Side-chain replacements in an antibody Fv against an Acaryochloris DUF4189 domain-containing protein

The starting design is an antibody Fv that sits across a helix and the adjoining strands of its target, a DUF4189 domain-containing protein from Acaryochloris. All structures and binding effects described here are computed, and none is measured.

Target: MFHSKISQVLIATMFSVPAVGLVGAQNALANANYGAMAYSVSTGSHGYSYDYTTPQEATNVAIRFCEKYAKTGDCKSLVVFKNGCGALARASDYSAGSGWGVDRATAESYALQSCQKYGPNCKVVSWVCTSR

Starting design: VH: EVKLHQSGAELVNPGASVKISCKAPGYTKRWPYIEWVKQRPGHGLEWIGEIDTRSGDINYNEKFKDKATFTADTSSNTAYMQLSSLTSDDSAVYYCAKEDADYWGQGTTVTVSS VL: DIELTQSPSSMYASLGERVTITCKASQDEHSYVNWFQQKPGKSPKTLIYHKAELDDGVPSRFSGSGSGQDYSLIISSLEFEDMGIYYCLQPNHRYDTFGGGTKLELK

A model of the two together, with the target as the first chain:
Amino acid sequence: MFHSKISQVLIATMFSVPAVGLVGAQNALANANYGAMAYSVSTGSHGYSYDYTTPQEATNVAIRFCEKYAKTGDCKSLVVFKNGCGALARASDYSAGSGWGVDRATAESYALQSCQKYGPNCKVVSWVCTSR
Amino acid sequence: EVKLHQSGAELVNPGASVKISCKAPGYTKRWPYIEWVKQRPGHGLEWIGEIDTRSGDINYNEKFKDKATFTADTSSNTAYMQLSSLTSDDSAVYYCAKEDADYWGQGTTVTVSS
Amino acid sequence: DIELTQSPSSMYASLGERVTITCKASQDEHSYVNWFQQKPGKSPKTLIYHKAELDDGVPSRFSGSGSGQDYSLIISSLEFEDMGIYYCLQPNHRYDTFGGGTKLELK
Repeated sequence: MFHSKISQVLIATMFSVPAVGLVGAQNALANANYGAMAYSVSTGSHGYSYDYTTPQEATNVAIRFCEKYAKTGDCKSLVVFKNGCGALARASDYSAGSGWGVDRATAESYALQSCQKYGPNCKVVSWVCTSR
Repeated sequence: EVKLHQSGAELVNPGASVKISCKAPGYTKRWPYIEWVKQRPGHGLEWIGEIDTRSGDINYNEKFKDKATFTADTSSNTAYMQLSSLTSDDSAVYYCAKEDADYWGQGTTVTVSS
Repeated sequence: DIELTQSPSSMYASLGERVTITCKASQDEHSYVNWFQQKPGKSPKTLIYHKAELDDGVPSRFSGSGSGQDYSLIISSLEFEDMGIYYCLQPNHRYDTFGGGTKLELK
């Protein structure tokens, strides 16, 4: 088996176009809301964050949360999103994928599609949404 | 192998402050957080918060943000928690823990006299 | 906010008995639940982290299961050294939440 055990879906973070139309109608809040999801390939652990004011803070919190379980220092952000939902899927060999979108179902679908490129038996292990 | 050593028991008056120390081995390479946990007699465990002993970043449980103050001294590998404006509700055993509660200190009993 | 409800709050069990302790989260945080044991007069000790993974030195009679809002700690055959209080913990991105504890005593 020569396939990567981990996938990072930077392309999935580019799916902002569908979310802009719907999120704009749903998000009347004064402040932008950022979230992130992080993953450790060596342990299969994950972490998340939501409702932070900057993408840097959201990313840092998600990594810190991931390291509470991983304890390896290899946690890294797989997705950062704004005014929407993010999701993480994990394969049985600890390969992973992520995605984001306007709602949970979209984020989970993209996470599964991403994960399935790299590993078997992908399951969504986590999802979070910003407040709306 | 990683052992955390806490300062000894404290008997204090209401309204006073107390500062509890937690000394870790000098090896904090992977994950530098020290967590603090409260346990009142006959009650469960309650998370107070955590401090990154290298950067100084702190995350308090909102319930304790006006009660507890975390500091750290990297040169001595010691974390501190100060409890202020003590009342009888603050009488408890306080633990420090490392690496998300994998390693615990022996506990410090604080008794606030009536 | 997240609450963890452990059941039962206390129980008596006989040596060799199968024991199940449950932990129910007030909402699905898509997170892990850790389990800790605290013997009388001692600091807590980690049993299970990362959902179901046993910590080093923990006997194989301990196992964890569950997902979503419902989690269990199982002791397949109770031994004398297993007496104590058991706690679940669920971290989230802002704070950690402990369950109320389950006191396990010999019958």

Binder residues carry the prefix H: (heavy) or L: (light) and are numbered sequentially along each chain. Unprefixed residues belong to the target. The heavy chain meets R64, E67 and K68 on the helix and K71 in the following loop. The light chain covers strand residues from S45 to Y52, along with S126, W127 and the helix aromatics F65 and Y69. Each candidate is built from the working design, the best so far, and compared with it.

(1) With H:Y33->W, H:E50->D and L:N92->Q, the binder is predicted to rank below the working design. Originally, H:Y33 packs on R64, H:E50 forms a salt bridge with K68, and L:N92 grazes Y48 and F65. The shorter aspartate may struggle to reach K68, but the candidate has no reliable pose in which to check this.

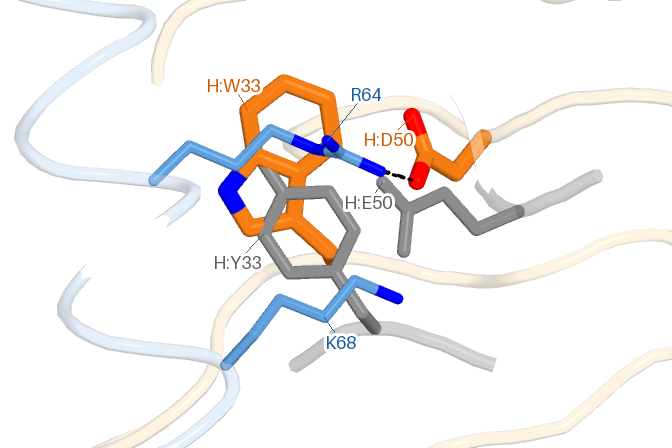
H:E50->D and H:Y33->W near R64 and K68, with old side chains gray, new ones orange and target residues blue. These views use one predicted model apiece and draw its polar contacts as dashes; the description keeps to bonds found in a majority of the models.

(2) Incorporating L:H50->N, L:R94->D and L:D96->N is predicted to reduce affinity sharply. The original residues hydrogen-bond to S45, hydrogen-bond to the Y50 backbone and pair with K68, respectively. Reversing one charge and removing another plausibly disrupts this network, although the new contacts cannot be placed with confidence.

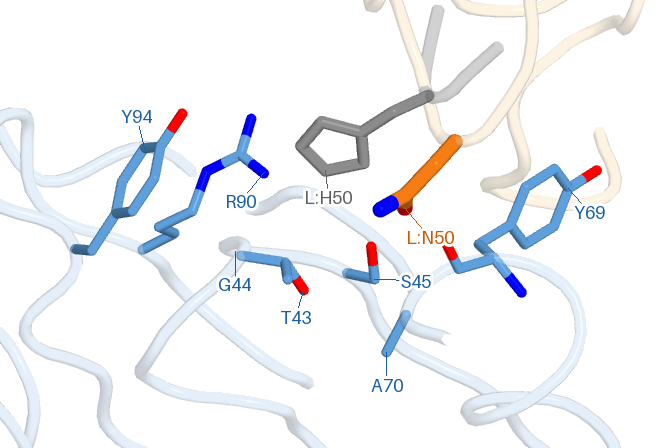
L:H50->N laid onto the earlier design's pose, near S45, Y69 and R90.

(3) The set L:E29->S, L:Y32->L, L:H50->L and L:P91->K weakens predicted affinity. It removes side chains that hydrogen-bond to Y48, H46 and S45, and puts a charge where proline packs on F65 and Y69. Any of these could matter, and the resulting pose is uncertain.

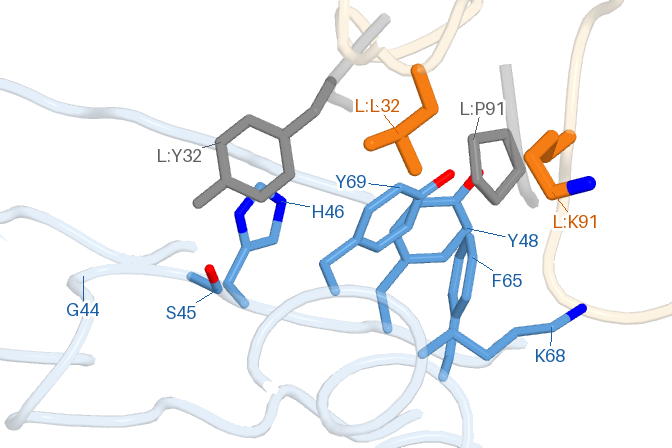
L:Y32->L and L:P91->K near H46, F65 and Y69.

(4) The variant with H:K29->N, H:A101->D, L:H93->P and L:R94->K is predicted to bind better, and it becomes the working design. Neither heavy-chain position makes steady contact before or after. L:P93 gives up histidine's hydrogen bonds to Y52 and R64 but packs on Y48, Y50 and F65, an aromatic patch that should suit its nonpolar ring. L:K94 keeps the bond to the Y50 backbone and adds packing there. The pose shifts, bringing L:D28 into a salt bridge with R104 and adding bonds from L:N34 to Y69 and L:N92 to Y50. No single replacement can take the credit.

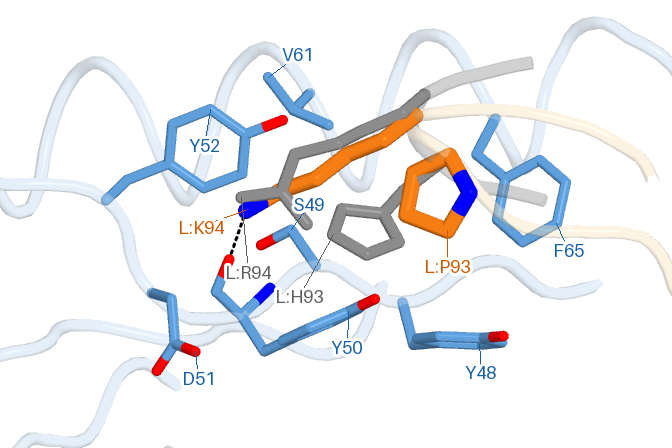
L:H93->P and L:R94->K near Y48, Y50, Y52 and F65.

(5) Variant H:D52->Y behaves as a greatly improved binder in the model and is carried forward. The aspartate has no steady contact, whereas the tyrosine packs on R64. Aromatic rings lie favorably against arginine's flat, charged end, which may explain the gain. Nearby, H:Y33 trades R64 for K68, and H:W31 adds contact with I63.

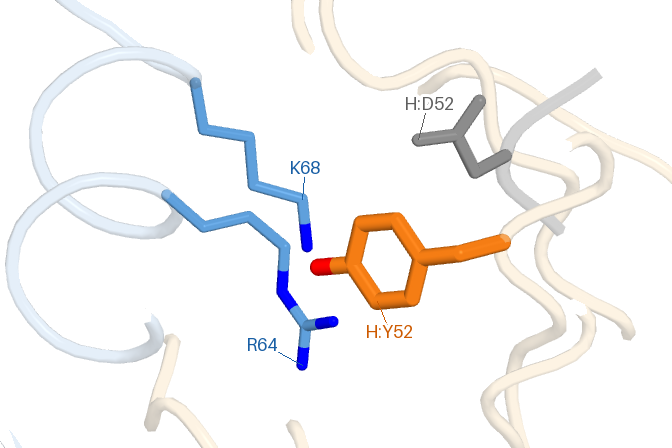
H:D52->Y near R64 and K68.

(6) With H:W31->G, H:Y33->N and L:K51->T, the binder is expected to rank far below the working design. Glycine loses tryptophan's packing on I63, R64 and E67, and asparagine only brushes K68. Light position 51 has no steady contact either way, so stripping two rings from the helix is the likelier cause.

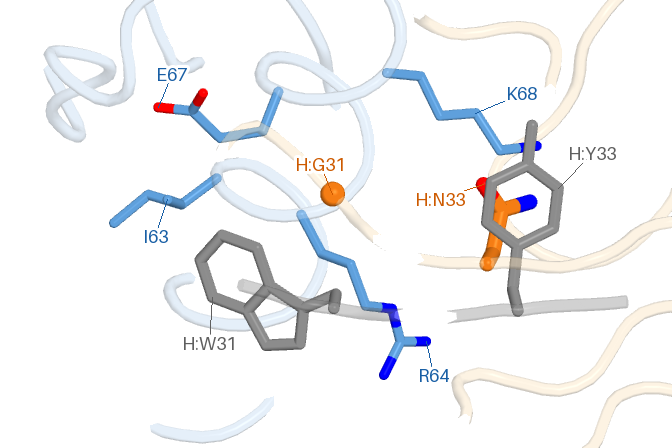
H:W31->G and H:Y33->N near I63, R64, E67 and K68.

(7) Incorporating L:N92->D is expected to leave affinity about the same, and the working design stays. Aspartate resembles asparagine in shape and likewise hydrogen-bonds to Y48 and Y50 while packing on Y50. The added charge appears to bring little.

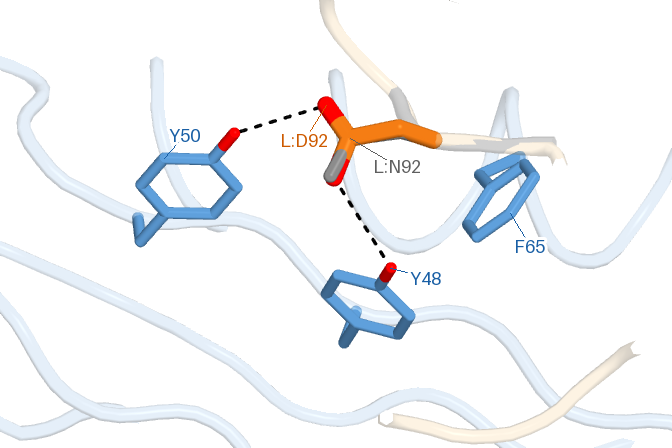
L:N92->D near Y48, Y50 and F65.

(8) The combination H:D100->P, L:E29->R and L:N92->D improves predicted affinity and becomes the working design. H:P100 exchanges a salt bridge and backbone bond with K71 for packing on K68 and Y69, and may also stiffen CDR-H3. L:R29 packs on Y48, which glutamate only skims. L:D92 keeps the asparagine's contacts. Since that replacement is neutral alone, the gain probably involves one or both of the others.

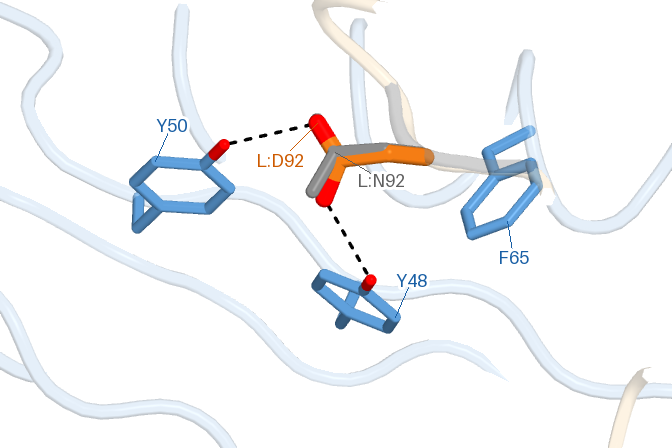
L:N92->D with the target's Y48, Y50 and F65.

(9) The variant with H:Y33->Q, L:P93->I and L:K94->V is predicted to bind far worse. It removes the ring on K68, the proline on the aromatic patch and the lysine bonded to the Y50 and D51 backbones. Valine's side chain cannot donate such bonds, but without a dependable pose the cause remains open.

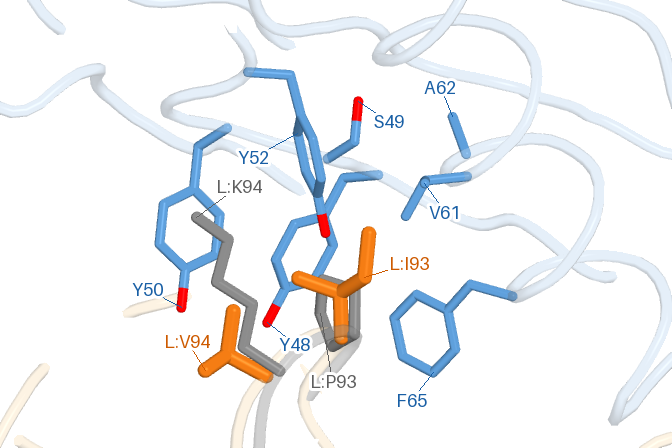
L:P93->I and L:K94->V laid onto the earlier design's pose, near Y48, Y50, Y52 and F65.

(10) Variant H:E50->Q, L:S31->D, L:Y32->V, L:P93->I is modelled as a severely compromised binder. Neutral glutamine loses the K68 salt bridge, although H:E35 forms one. Valine still packs on Y69 but loses H46. Meanwhile, L:D31 gains bonds to H46, R90 and V125, and L:I93 adds V61 to proline's contacts. These additions apparently fail to offset the losses or the removal of proline's rigidity.

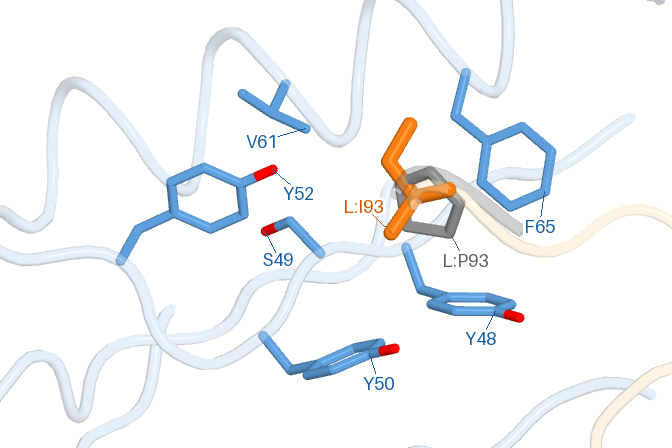
L:P93->I near Y48, Y50, V61 and F65.

(11) With L:Y32->R, the binder is predicted to rank below the working design. Arginine retains the H46 backbone bond and the packing on H46 and Y69, and adds another bond to H46, so these contacts do not explain the decline. A rigid ring may fit better here, and the loss of the L:D92 bond to Y48 could contribute.

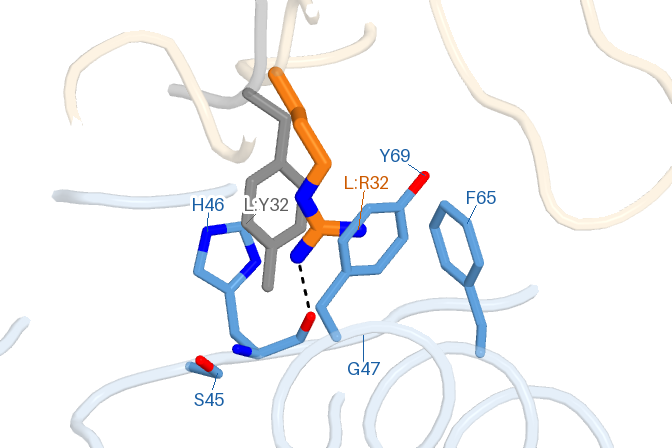
L:Y32->R near H46, F65 and Y69.

(12) Incorporating H:Y33->L, H:D57->Y, L:D28->N and L:S31->P is predicted to reduce affinity greatly. Leucine still packs on K68, and proline rests more fully than serine on H46 and V125. However, H:Y57 only packs on R64 and L:N28 bonds only to W127, so the salt bridges with R64 and R104 both disappear. The pose shifts, and H:W31 leaves I63 and R64. Lost charge pairing and helix packing are both plausible causes.

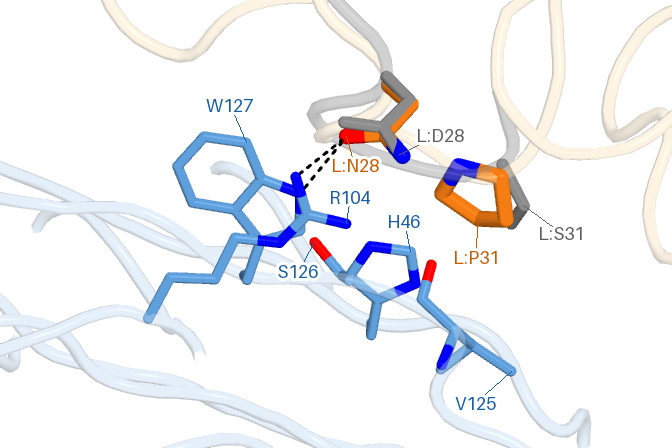
L:D28->N and L:S31->P near H46, R104, V125 and W127.

(13) The set H:Y52->E, H:P100->T and L:Y95->W weakens predicted affinity. Glutamate makes no steady contact with R64 despite its opposite charge, and H:W31 loses its helix packing. Threonine keeps proline's contacts and adds hydrogen bonds to K68 and K71, while light position 95 loses a faint contact with Y50. The result is consistent with a preference for a ring at heavy position 52.

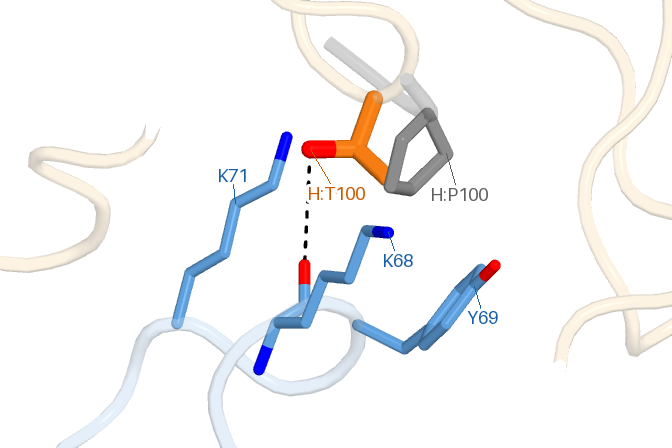
H:P100->T near K68, Y69 and K71.

(14) The variant with H:Y33->E, L:D28->N and L:R29->N is expected to bind worse. Glutamate packs on K68 without forming a salt bridge. L:N28 reduces the R104 salt bridge to a hydrogen bond, and L:N29 touches V128 instead of Y48. H:W31 again loses its helix contacts, suggesting that it depends on the neighboring tyrosines.

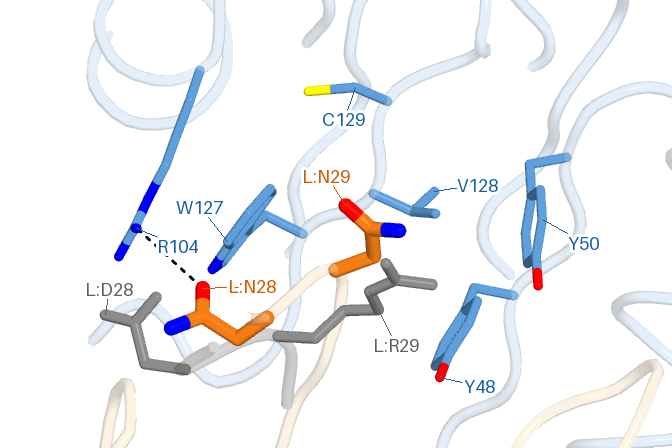
L:R29->N and L:D28->N near Y48, R104, W127 and V128.

(15) Variant L:S31->Y is modelled as roughly equivalent to the working design, which is retained. Serine only grazes H46 and V125, whereas tyrosine packs on H46, Y48, F65 and Y69 and bonds to the H46 backbone. L:Y32 loses its own bond to that backbone, so the gain may be partly an exchange between neighbors.

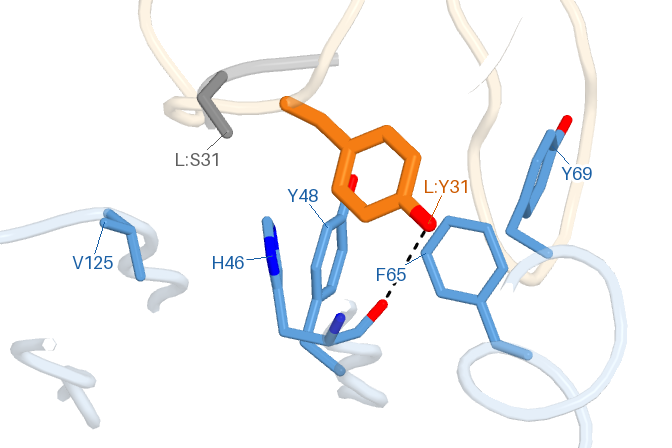
L:S31->Y near H46, Y48, F65 and Y69.

The best design overall is candidate 8, which has a confidently modelled interface and is predicted to bind far better than the start. It carries H:K29->N, H:D52->Y, H:D100->P, H:A101->D, L:E29->R, L:N92->D, L:H93->P and L:R94->K.

Final design: VH: EVKLHQSGAELVNPGASVKISCKAPGYTNRWPYIEWVKQRPGHGLEWIGEIYTRSGDINYNEKFKDKATFTADTSSNTAYMQLSSLTSDDSAVYYCAKEPDDYWGQGTTVTVSS VL: DIELTQSPSSMYASLGERVTITCKASQDRHSYVNWFQQKPGKSPKTLIYHKAELDDGVPSRFSGSGSGQDYSLIISSLEFEDMGIYYCLQPDPKYDTFGGGTKLELK

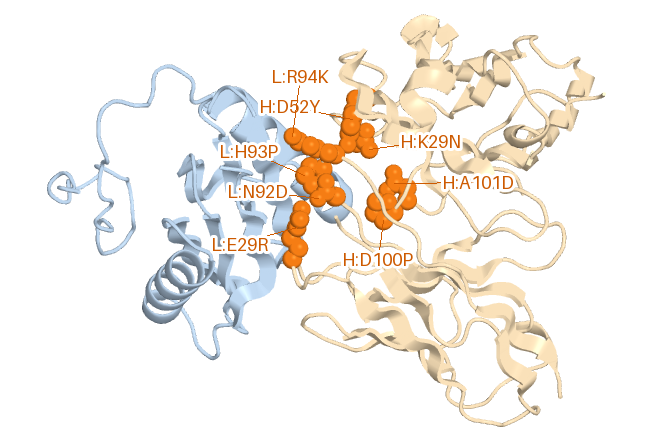
The whole final complex, with the target pale blue, the binder pale orange and side chains that differ from the start as orange spheres.

Against the target's helix, the predictions favor aromatic rings at H:W31, H:Y33 and H:Y52, the last being the only gain traced to a single replacement. They favor acids facing the basic residues: H:E50 with K68, H:D57 with R64, H:D101 with K71 and L:D28 with R104. The target's aromatic surface appears to suit compact prolines at L:P91, L:P93 and H:P100, with L:R29 lying on Y48. Hydrogen bonds come from L:Y32 to H46, from asparagine or aspartate at light position 92 to Y48 and Y50, and from L:K94 to the strand backbone.

The predictions disfavor arginine at light position 32. They also argue against removing the heavy-chain rings, neutralizing paired acids or dropping the long basic side chain at light position 94, although that evidence comes from combined replacements. Extra contacts alone, as at light position 31, need not improve predicted binding.